# Designing a minibinder against L-threonylcarbamoyladenylate synthase

A methionine in a tryptophan-bearing loop near the N terminus lay at the heart of the site on the target, L-threonylcarbamoyladenylate synthase from Desulfobulbales. The starting design, a helical minibinder of 90 residues, surrounded it with side chains from helices 3 and 4, while helix 1 lay against the adjoining target helix. Every structure and every gain, loss or tie described here was computed, not measured.

Target sequence: MTWCWMSKKKLRKSMGKSLSSDRVGTSLTLAAEHLRRGGIVAFPTETYYGLAVDPDCALAVTKVFAAKQRQEHKPLLLLIENKAQLTTIVQDVPQLYEPLMKRYWPGPLTLIFRAQRHINPQITGQTGTVGIRISPHPVAEQLVQRMGKPITATSANISGLSPARSPQEVIAMLGDRVDYIVDGGITGGGLCSTVVGIRNNRLFLFRRGQLILSEELAETGDEK

Starting binder: MSEEERRRELLRKFDEFMAELEKALYRFIREVGGDLEAFLRYAEEEIRKLAKFMPQQFNVEKFIRDFKEMVRLGRRFGLSLEEIVKRLME

In silico complex, binder last:
Amino acid sequence: MTWCWMSKKKLRKSMGKSLSSDRVGTSLTLAAEHLRRGGIVAFPTETYYGLAVDPDCALAVTKVFAAKQRQEHKPLLLLIENKAQLTTIVQDVPQLYEPLMKRYWPGPLTLIFRAQRHINPQITGQTGTVGIRISPHPVAEQLVQRMGKPITATSANISGLSPARSPQEVIAMLGDRVDYIVDGGITGGGLCSTVVGIRNNRLFLFRRGQLILSEELAETGDEK
Amino acid sequence: MSEEERRRELLRKFDEFMAELEKALYRFIREVGGDLEAFLRYAEEEIRKLAKFMPQQFNVEKFIRDFKEMVRLGRRFGLSLEEIVKRLME
């Protein structure tokens, strides 16, 4: 596990570079710089604002859980740029997922994979698995691309509350716990991504979302 | 005062703040002692005292939150308080 430390040098650089009025903006370059420094970045999606951190920065991941008041066993999602990035984060790609990835990625489908051992247990919720998707939203796509590696994704909310739909709602709910907000205006709301995994060699629905997969699914989450 | 001068003053005050904080944290580790929660309470009190000399731009509440999270994470990974402070001061 790679450590990302809070240090005098990093804090000094951030303070010396920061323009105090610039926590909200449209610069994806600044957003990526915040991510590389271990910051939390809020960003728009087609439905709600999400929170991103560098998944290799353990402190940033811990700070997201604290900001959301999120239970430790609840995993985070990873956003990837393309299927090739799976080889760096998952142990294997189930054949059952191939038609789904071909048809629905990019899109509102999250697939659950067995994580490689280097993946932070906080991200997996100590389950050894990780939810992954390729987001169709231009901001999310460009953030992943500029980082050159996967980023975390989770809704911009305190646990139990509705996710934020605007920069103002991000600020009202999360305050200065978020280091930069990519301003995409007001998002559309609605259902989140559909989450699918595998149980007993069959596709299994873990969360109902935007994507309806009734004919593809053999079992539902009711068997947990 | 220009924005550049204000930035330079903020950085100078920050350097002083961190130097005094380093002294306080090592004093606890080497002379006072105690468990993790005692260290965190002591550190918070010292941070608040030192923050009174910082300009308004310094977000002391965010600093304390991030500091506590870092310390707890470092301890969970088996680092001593001394090792954690050393990395903080890098």

Each round introduced mutations into the reference, the best binder so far.

## The N-terminal loop and adjoining helix

In round 1, Phe67→Tyr + Met70→Val, predicted binding deteriorated relative to the starting design. Both original residues had touched target Met6, and binder Met70 also reached target Trp5 and Leu59. The variant could not be placed reliably. Valine, short and poorly suited to helices, may have left a gap.

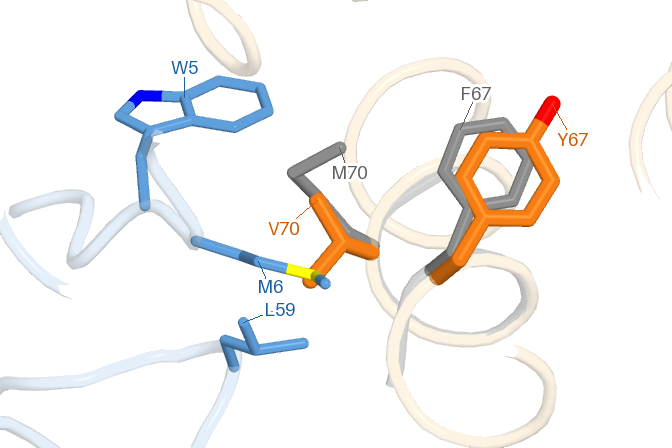
Phe67→Tyr + Met70→Val overlaid on the earlier pose near target Trp5, Met6 and Leu59, with old side chains gray, new ones orange and target residues blue. The close-ups each come from a single predicted structure, whose polar contacts are dashed; the text follows the consensus of the predictions, so the two can differ.

The round 2 variant, Arg7→Glu + Met18→Val, was predicted to associate far less readily than the reference. Binder Arg7 had hydrogen-bonded to the backbone of target Gly16, and binder Met18 had rested on target Lys8. No dependable pose emerged, but glutamate cannot replace arginine as a donor, and valine lacks methionine's reach.

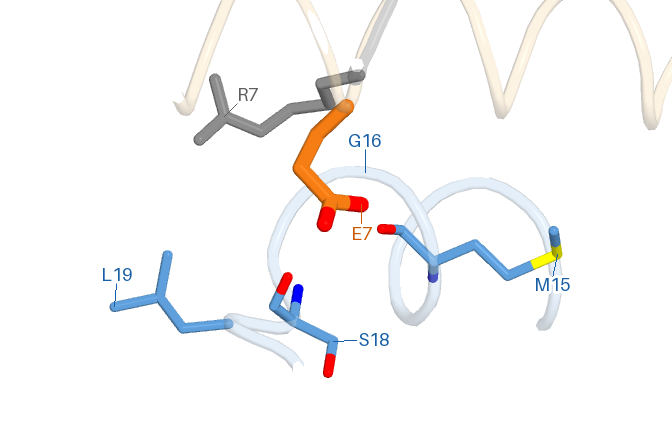
Arg7→Glu overlaid on the earlier pose near target Met15, Gly16 and Leu19.

Given Arg7→Lys + Arg87→Lys in round 3, the binder was expected to bind about as well as before, and the reference stood. Binder Lys7 lost the hydrogen bond but lay against target Gly16 and Leu19, while binder Lys87 kept arginine's contact with target Trp5. Long, positive side chains apparently sufficed.

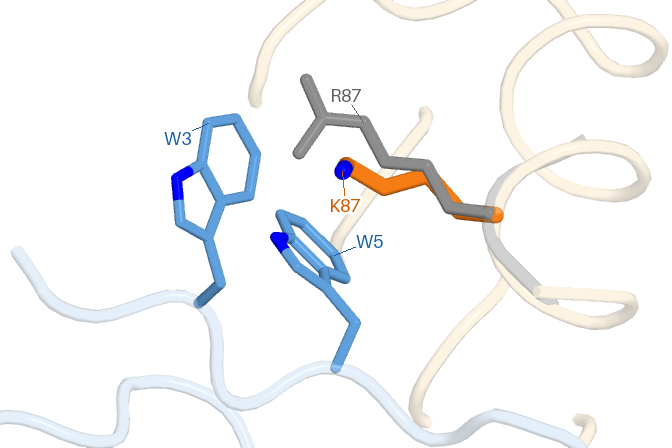
Arg87→Lys beside target Trp3 and Trp5.

After Leu11→Gln + Glu90→Thr in round 4, computed affinity was far lower. Binder Leu11 had covered target Arg12 and Gly16, whereas binder Glu90 only grazed target Ser7, Lys8 and Lys9. Lost nonpolar packing seemed the likelier cause, although the variant's placement was uncertain.

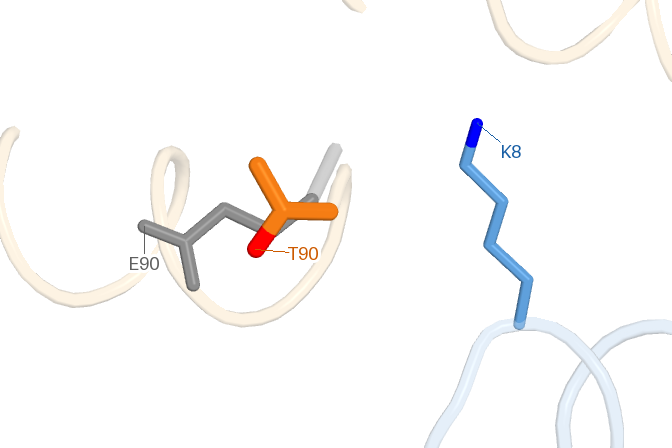
Glu90→Thr beside target Lys8.

## The central methionine and its charged surroundings

In round 5, Arg65→Asp + Arg87→Ile, predicted binding deteriorated sharply. Binder Arg65 had formed a salt bridge with target Asp176, which aspartate would probably repel, and isoleucine may have fitted target Trp5 less well than a flexible arginine. Without a trustworthy pose, both explanations remained conjecture.

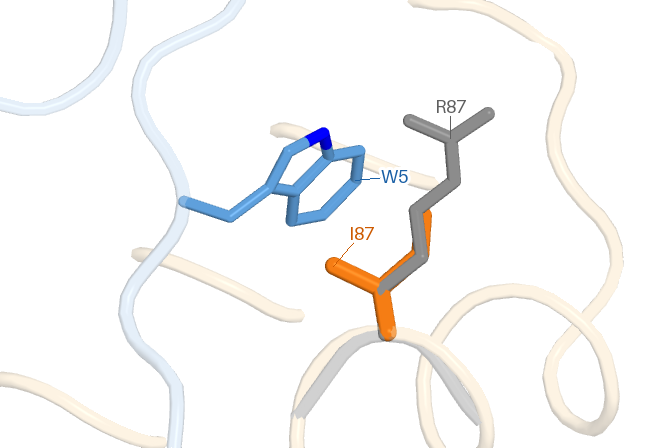
Arg87→Ile overlaid on the earlier pose near target Trp5.

The round 6 variant, Phe67→Tyr + Arg87→Lys, was predicted to associate far more readily and became the reference. Binder Tyr67 still met target Met6, binder Lys87 still met target Trp5, and binder Phe77 lost contact with target Met1. These contacts did not explain the gain. Each mutation had appeared earlier without benefit, which suggested that their former partners had masked an advantage or that the two worked together.

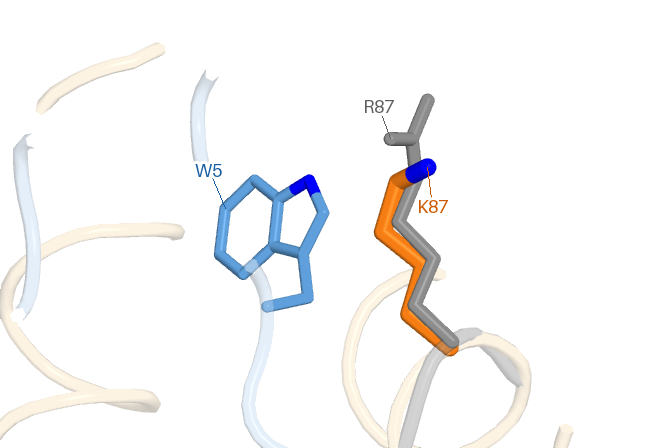
Arg87→Lys beside target Trp5.

Given Leu10→Phe + Asp66→Arg in round 7, the binder was expected to bind much worse. Binder Leu10 had touched target Met15, while binder Asp66 had lain against target Met6 and paired with target Lys63. Arginine could have turned that attraction into repulsion, and phenylalanine could have crowded its site, but no reliable arrangement was found.

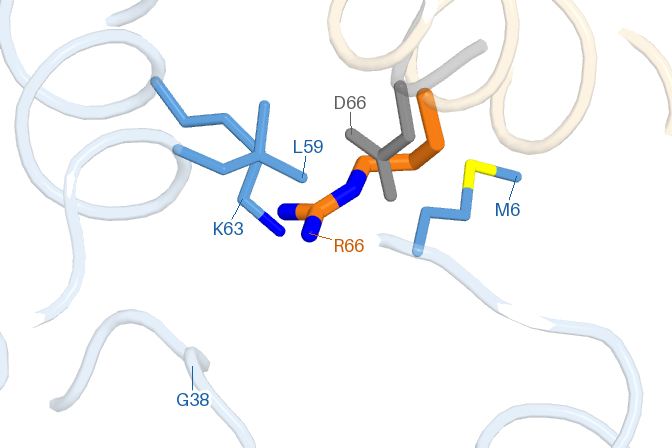
Asp66→Arg overlaid on the earlier pose near target Met6, Leu59 and Lys63.

After Phe14→Tyr + Leu88→Lys in round 8, modelled affinity was far lower. Binder Phe14 had nestled among target Leu11, Arg12 and Met15, and binder Leu88 against target Met6. The new pose was doubtful. Both mutations put polar groups into largely nonpolar surroundings, where shedding water would presumably be costly.

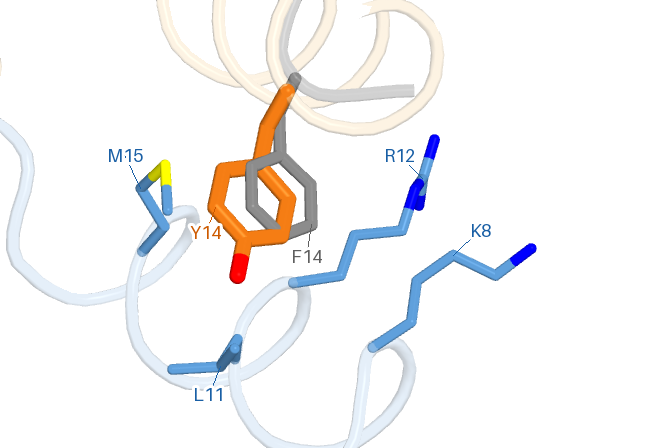
Phe14→Tyr overlaid on the earlier pose near target Lys8, Leu11, Arg12 and Met15.

## Helix 3 and the binder's C-terminal end

In round 9, Glu69→Ile + Phe77→Lys, predicted binding improved, and both mutations were carried forward. Binder Glu69 had only brushed the target, whereas isoleucine settled against target Leu59, Thr62 and Lys63. Binder Lys77 preserved the contact with target Trp3, although binder Met70 no longer reached target Leu59. Better nonpolar coverage of the target helix was a plausible explanation, but neither mutation was tested alone.

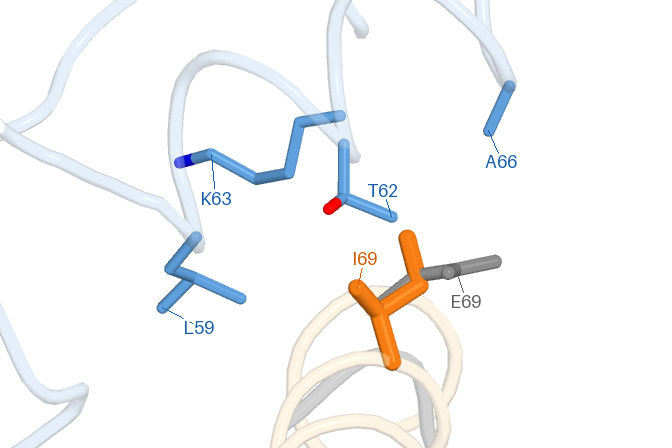
Glu69→Ile beside target Leu59, Thr62, Lys63 and Ala66.

The round 10 variant, Met18→Tyr + Glu90→Phe, was predicted to associate much less readily. In the reference, binder Met18 touched target Lys8, and binder Glu90 shared a backbone hydrogen bond with target Lys9. Bulky rings may have fitted poorly beside this lysine-rich stretch, though the complex could not be modelled with confidence.

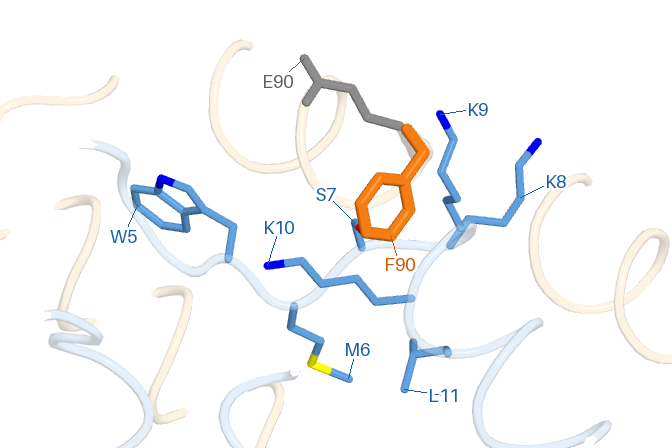
Glu90→Phe overlaid on the earlier pose near target Ser7, Lys8, Lys9 and Lys10.

Given Tyr42→Lys + Leu88→Phe in round 11, the binder was expected to bind better, and it became the reference. Binder position 42 made no persistent target contact before or after. Binder Phe88 retained the packing against target Met6 and the backbone hydrogen bond to target Lys8, and it also reached target Leu11. Elsewhere, binder Leu11, Met70 and Ile84 gained contacts with target Met15, Leu59 and Trp5, respectively. The larger ring may have filled spare room, although an indirect contribution from binder Lys42 remained possible.

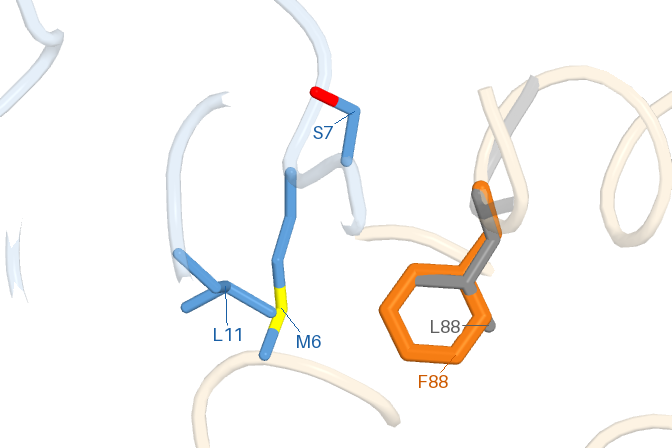
Leu88→Phe beside target Met6, Ser7 and Leu11.

After Arg6→Phe + Phe88→Leu in round 12, computed affinity was far lower. Binder Phe6 rested on target Leu19, which arginine had only skimmed, but binder Leu88 fell short of target Leu11. Binder Leu11 and Met70 also lost their newly gained contacts. This reversal supported a role for the ring at binder position 88 without isolating it.

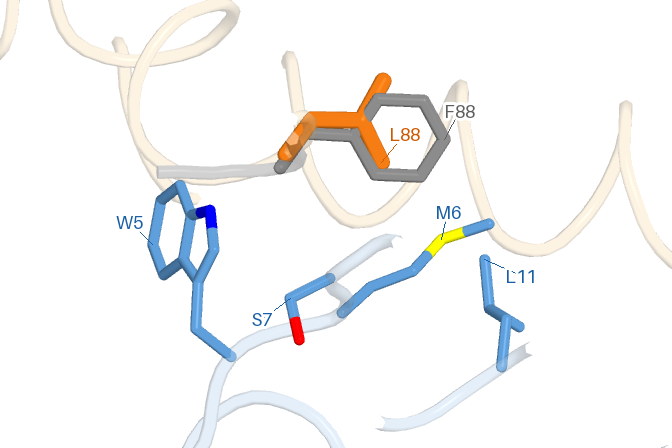
Phe88→Leu beside target Trp5, Met6, Ser7 and Leu11.

## Around the target helix facing helix 1

In round 13, Phe14→Gln + Arg65→Gln, predicted binding deteriorated greatly. Binder Gln14 replaced packing against target Leu11 with a hydrogen bond to its backbone. Binder Gln65 hydrogen-bonded to target Arg177 but gave up the salt bridge to target Asp176, whose backbone also lost its bond to binder Lys62. The new hydrogen bonds apparently did not repay these losses.

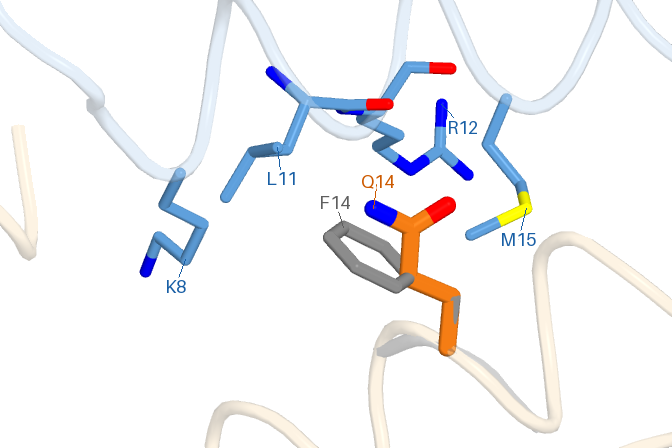
Phe14→Gln beside target Lys8, Leu11, Arg12 and Met15.

The round 14 variant, Leu10→Ile + Asp15→Gly, was predicted to associate less readily. Binder Ile10 touched target Leu19 instead of target Met15, and glycine removed the packing and salt bridge between binder Asp15 and target Arg12. Glycine's flexibility may also have loosened helix 1.

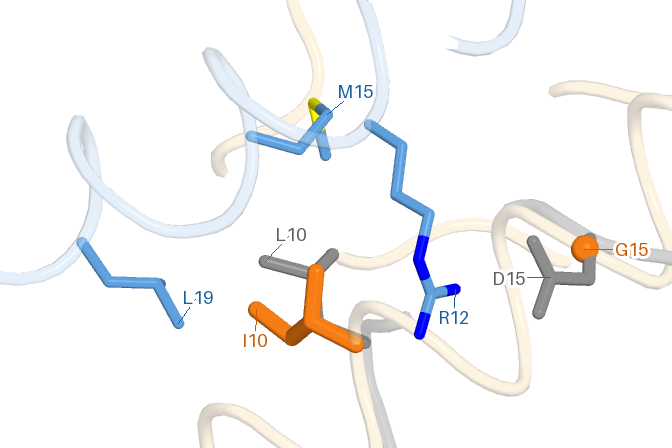
Leu10→Ile + Asp15→Gly beside target Arg12, Met15 and Leu19.

Given Arg7→Val + Phe88→Val in round 15, the binder was expected to bind far worse. Binder Val7 touched target Leu19 in place of target Gly16. Binder Val88 kept its backbone hydrogen bond but reached neither target Met6 nor target Leu11. Binder Leu11 and Glu90 also parted from target Met15 and Lys9, respectively. The valines were probably too short for these sites.

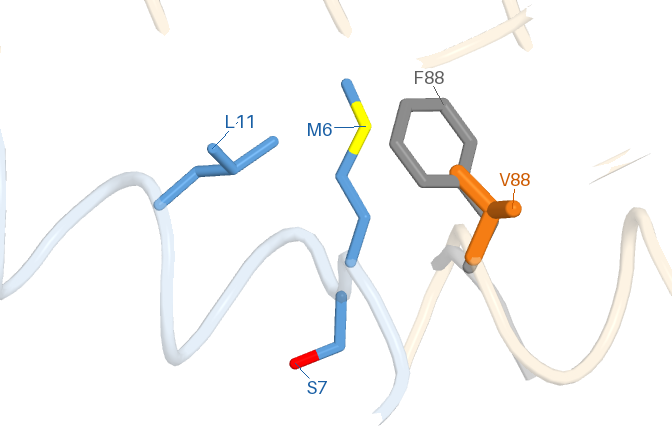
Phe88→Val beside target Met6, Ser7 and Leu11.

After Asp15→Tyr + Arg65→Gln in round 16, modelled affinity was much lower. The mutations removed the charges that had paired with target Arg12 and Asp176. No convincing pose resulted, but the decline agreed with earlier rounds that had disturbed either salt bridge.

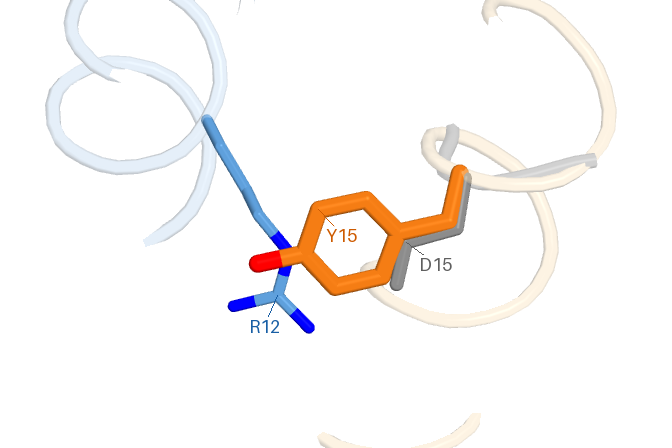
Asp15→Tyr overlaid on the earlier pose near target Arg12.

In round 17, Leu11→Glu + Tyr67→Phe, predicted binding deteriorated. Binder Glu11 gained a salt bridge to target Arg12 but lost leucine's contacts with target Met15 and Gly16, and binder Arg7 no longer packed against that glycine. Binder Phe67 still touched target Met6. Either the lost packing or the missing tyrosine hydroxyl could have contributed.

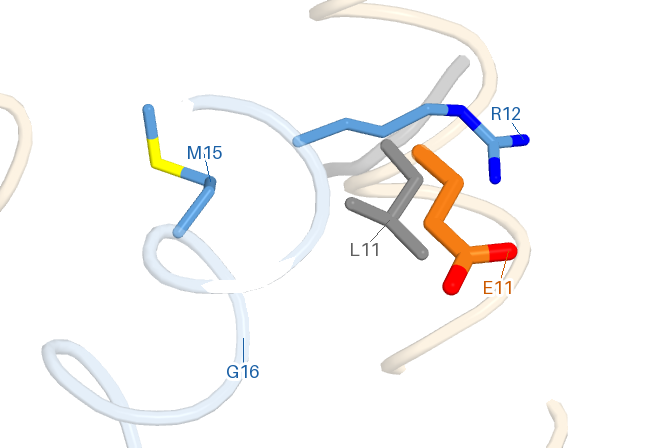
Leu11→Glu beside target Arg12, Met15 and Gly16.

## The whole interface

The best design was the round 11 variant, carrying Tyr42→Lys + Phe67→Tyr + Glu69→Ile + Phe77→Lys + Arg87→Lys + Leu88→Phe. It was predicted to bind far better than the starting design, through a confidently modelled interface.

Final binder: MSEEERRRELLRKFDEFMAELEKALYRFIREVGGDLEAFLRKAEEEIRKLAKFMPQQFNVEKFIRDYKIMVRLGRRKGLSLEEIVKKFME

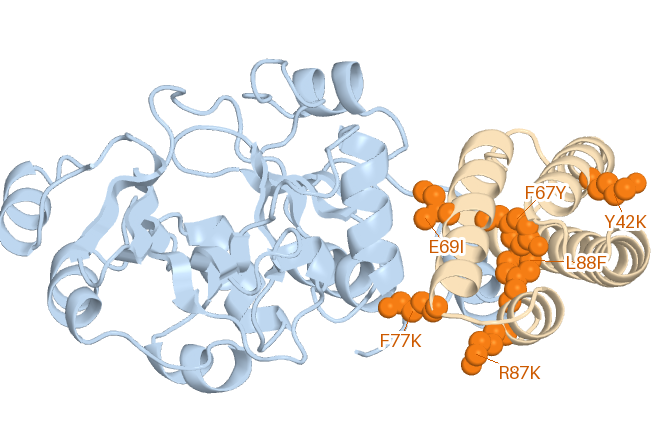
The final complex, with the target pale blue, the binder pale orange and side chains that differ from the start as orange spheres.

Because mutations came in pairs, preferences at single positions remained inferences. The predictions favored enclosing target Met6 with large, mostly nonpolar side chains: binder Phe63, Tyr67, Met70 and Phe88. They also favored hydrophobic binder Leu10, Leu11 and Phe14 around target Met15, and binder Ile69 against target Leu59. Lysines at binder positions 77 and 87 were compatible with the target's tryptophans.

Around this core, the predictions favored an acid at binder position 15 for target Arg12, arginine at binder position 65 for target Asp176, and a long, positive side chain at binder position 7. They disfavored variants that shortened core side chains, made the hydrophobic face of helix 1 polar, placed rings at binder positions 18 and 90 together, or removed or reversed the salt-bridging charges.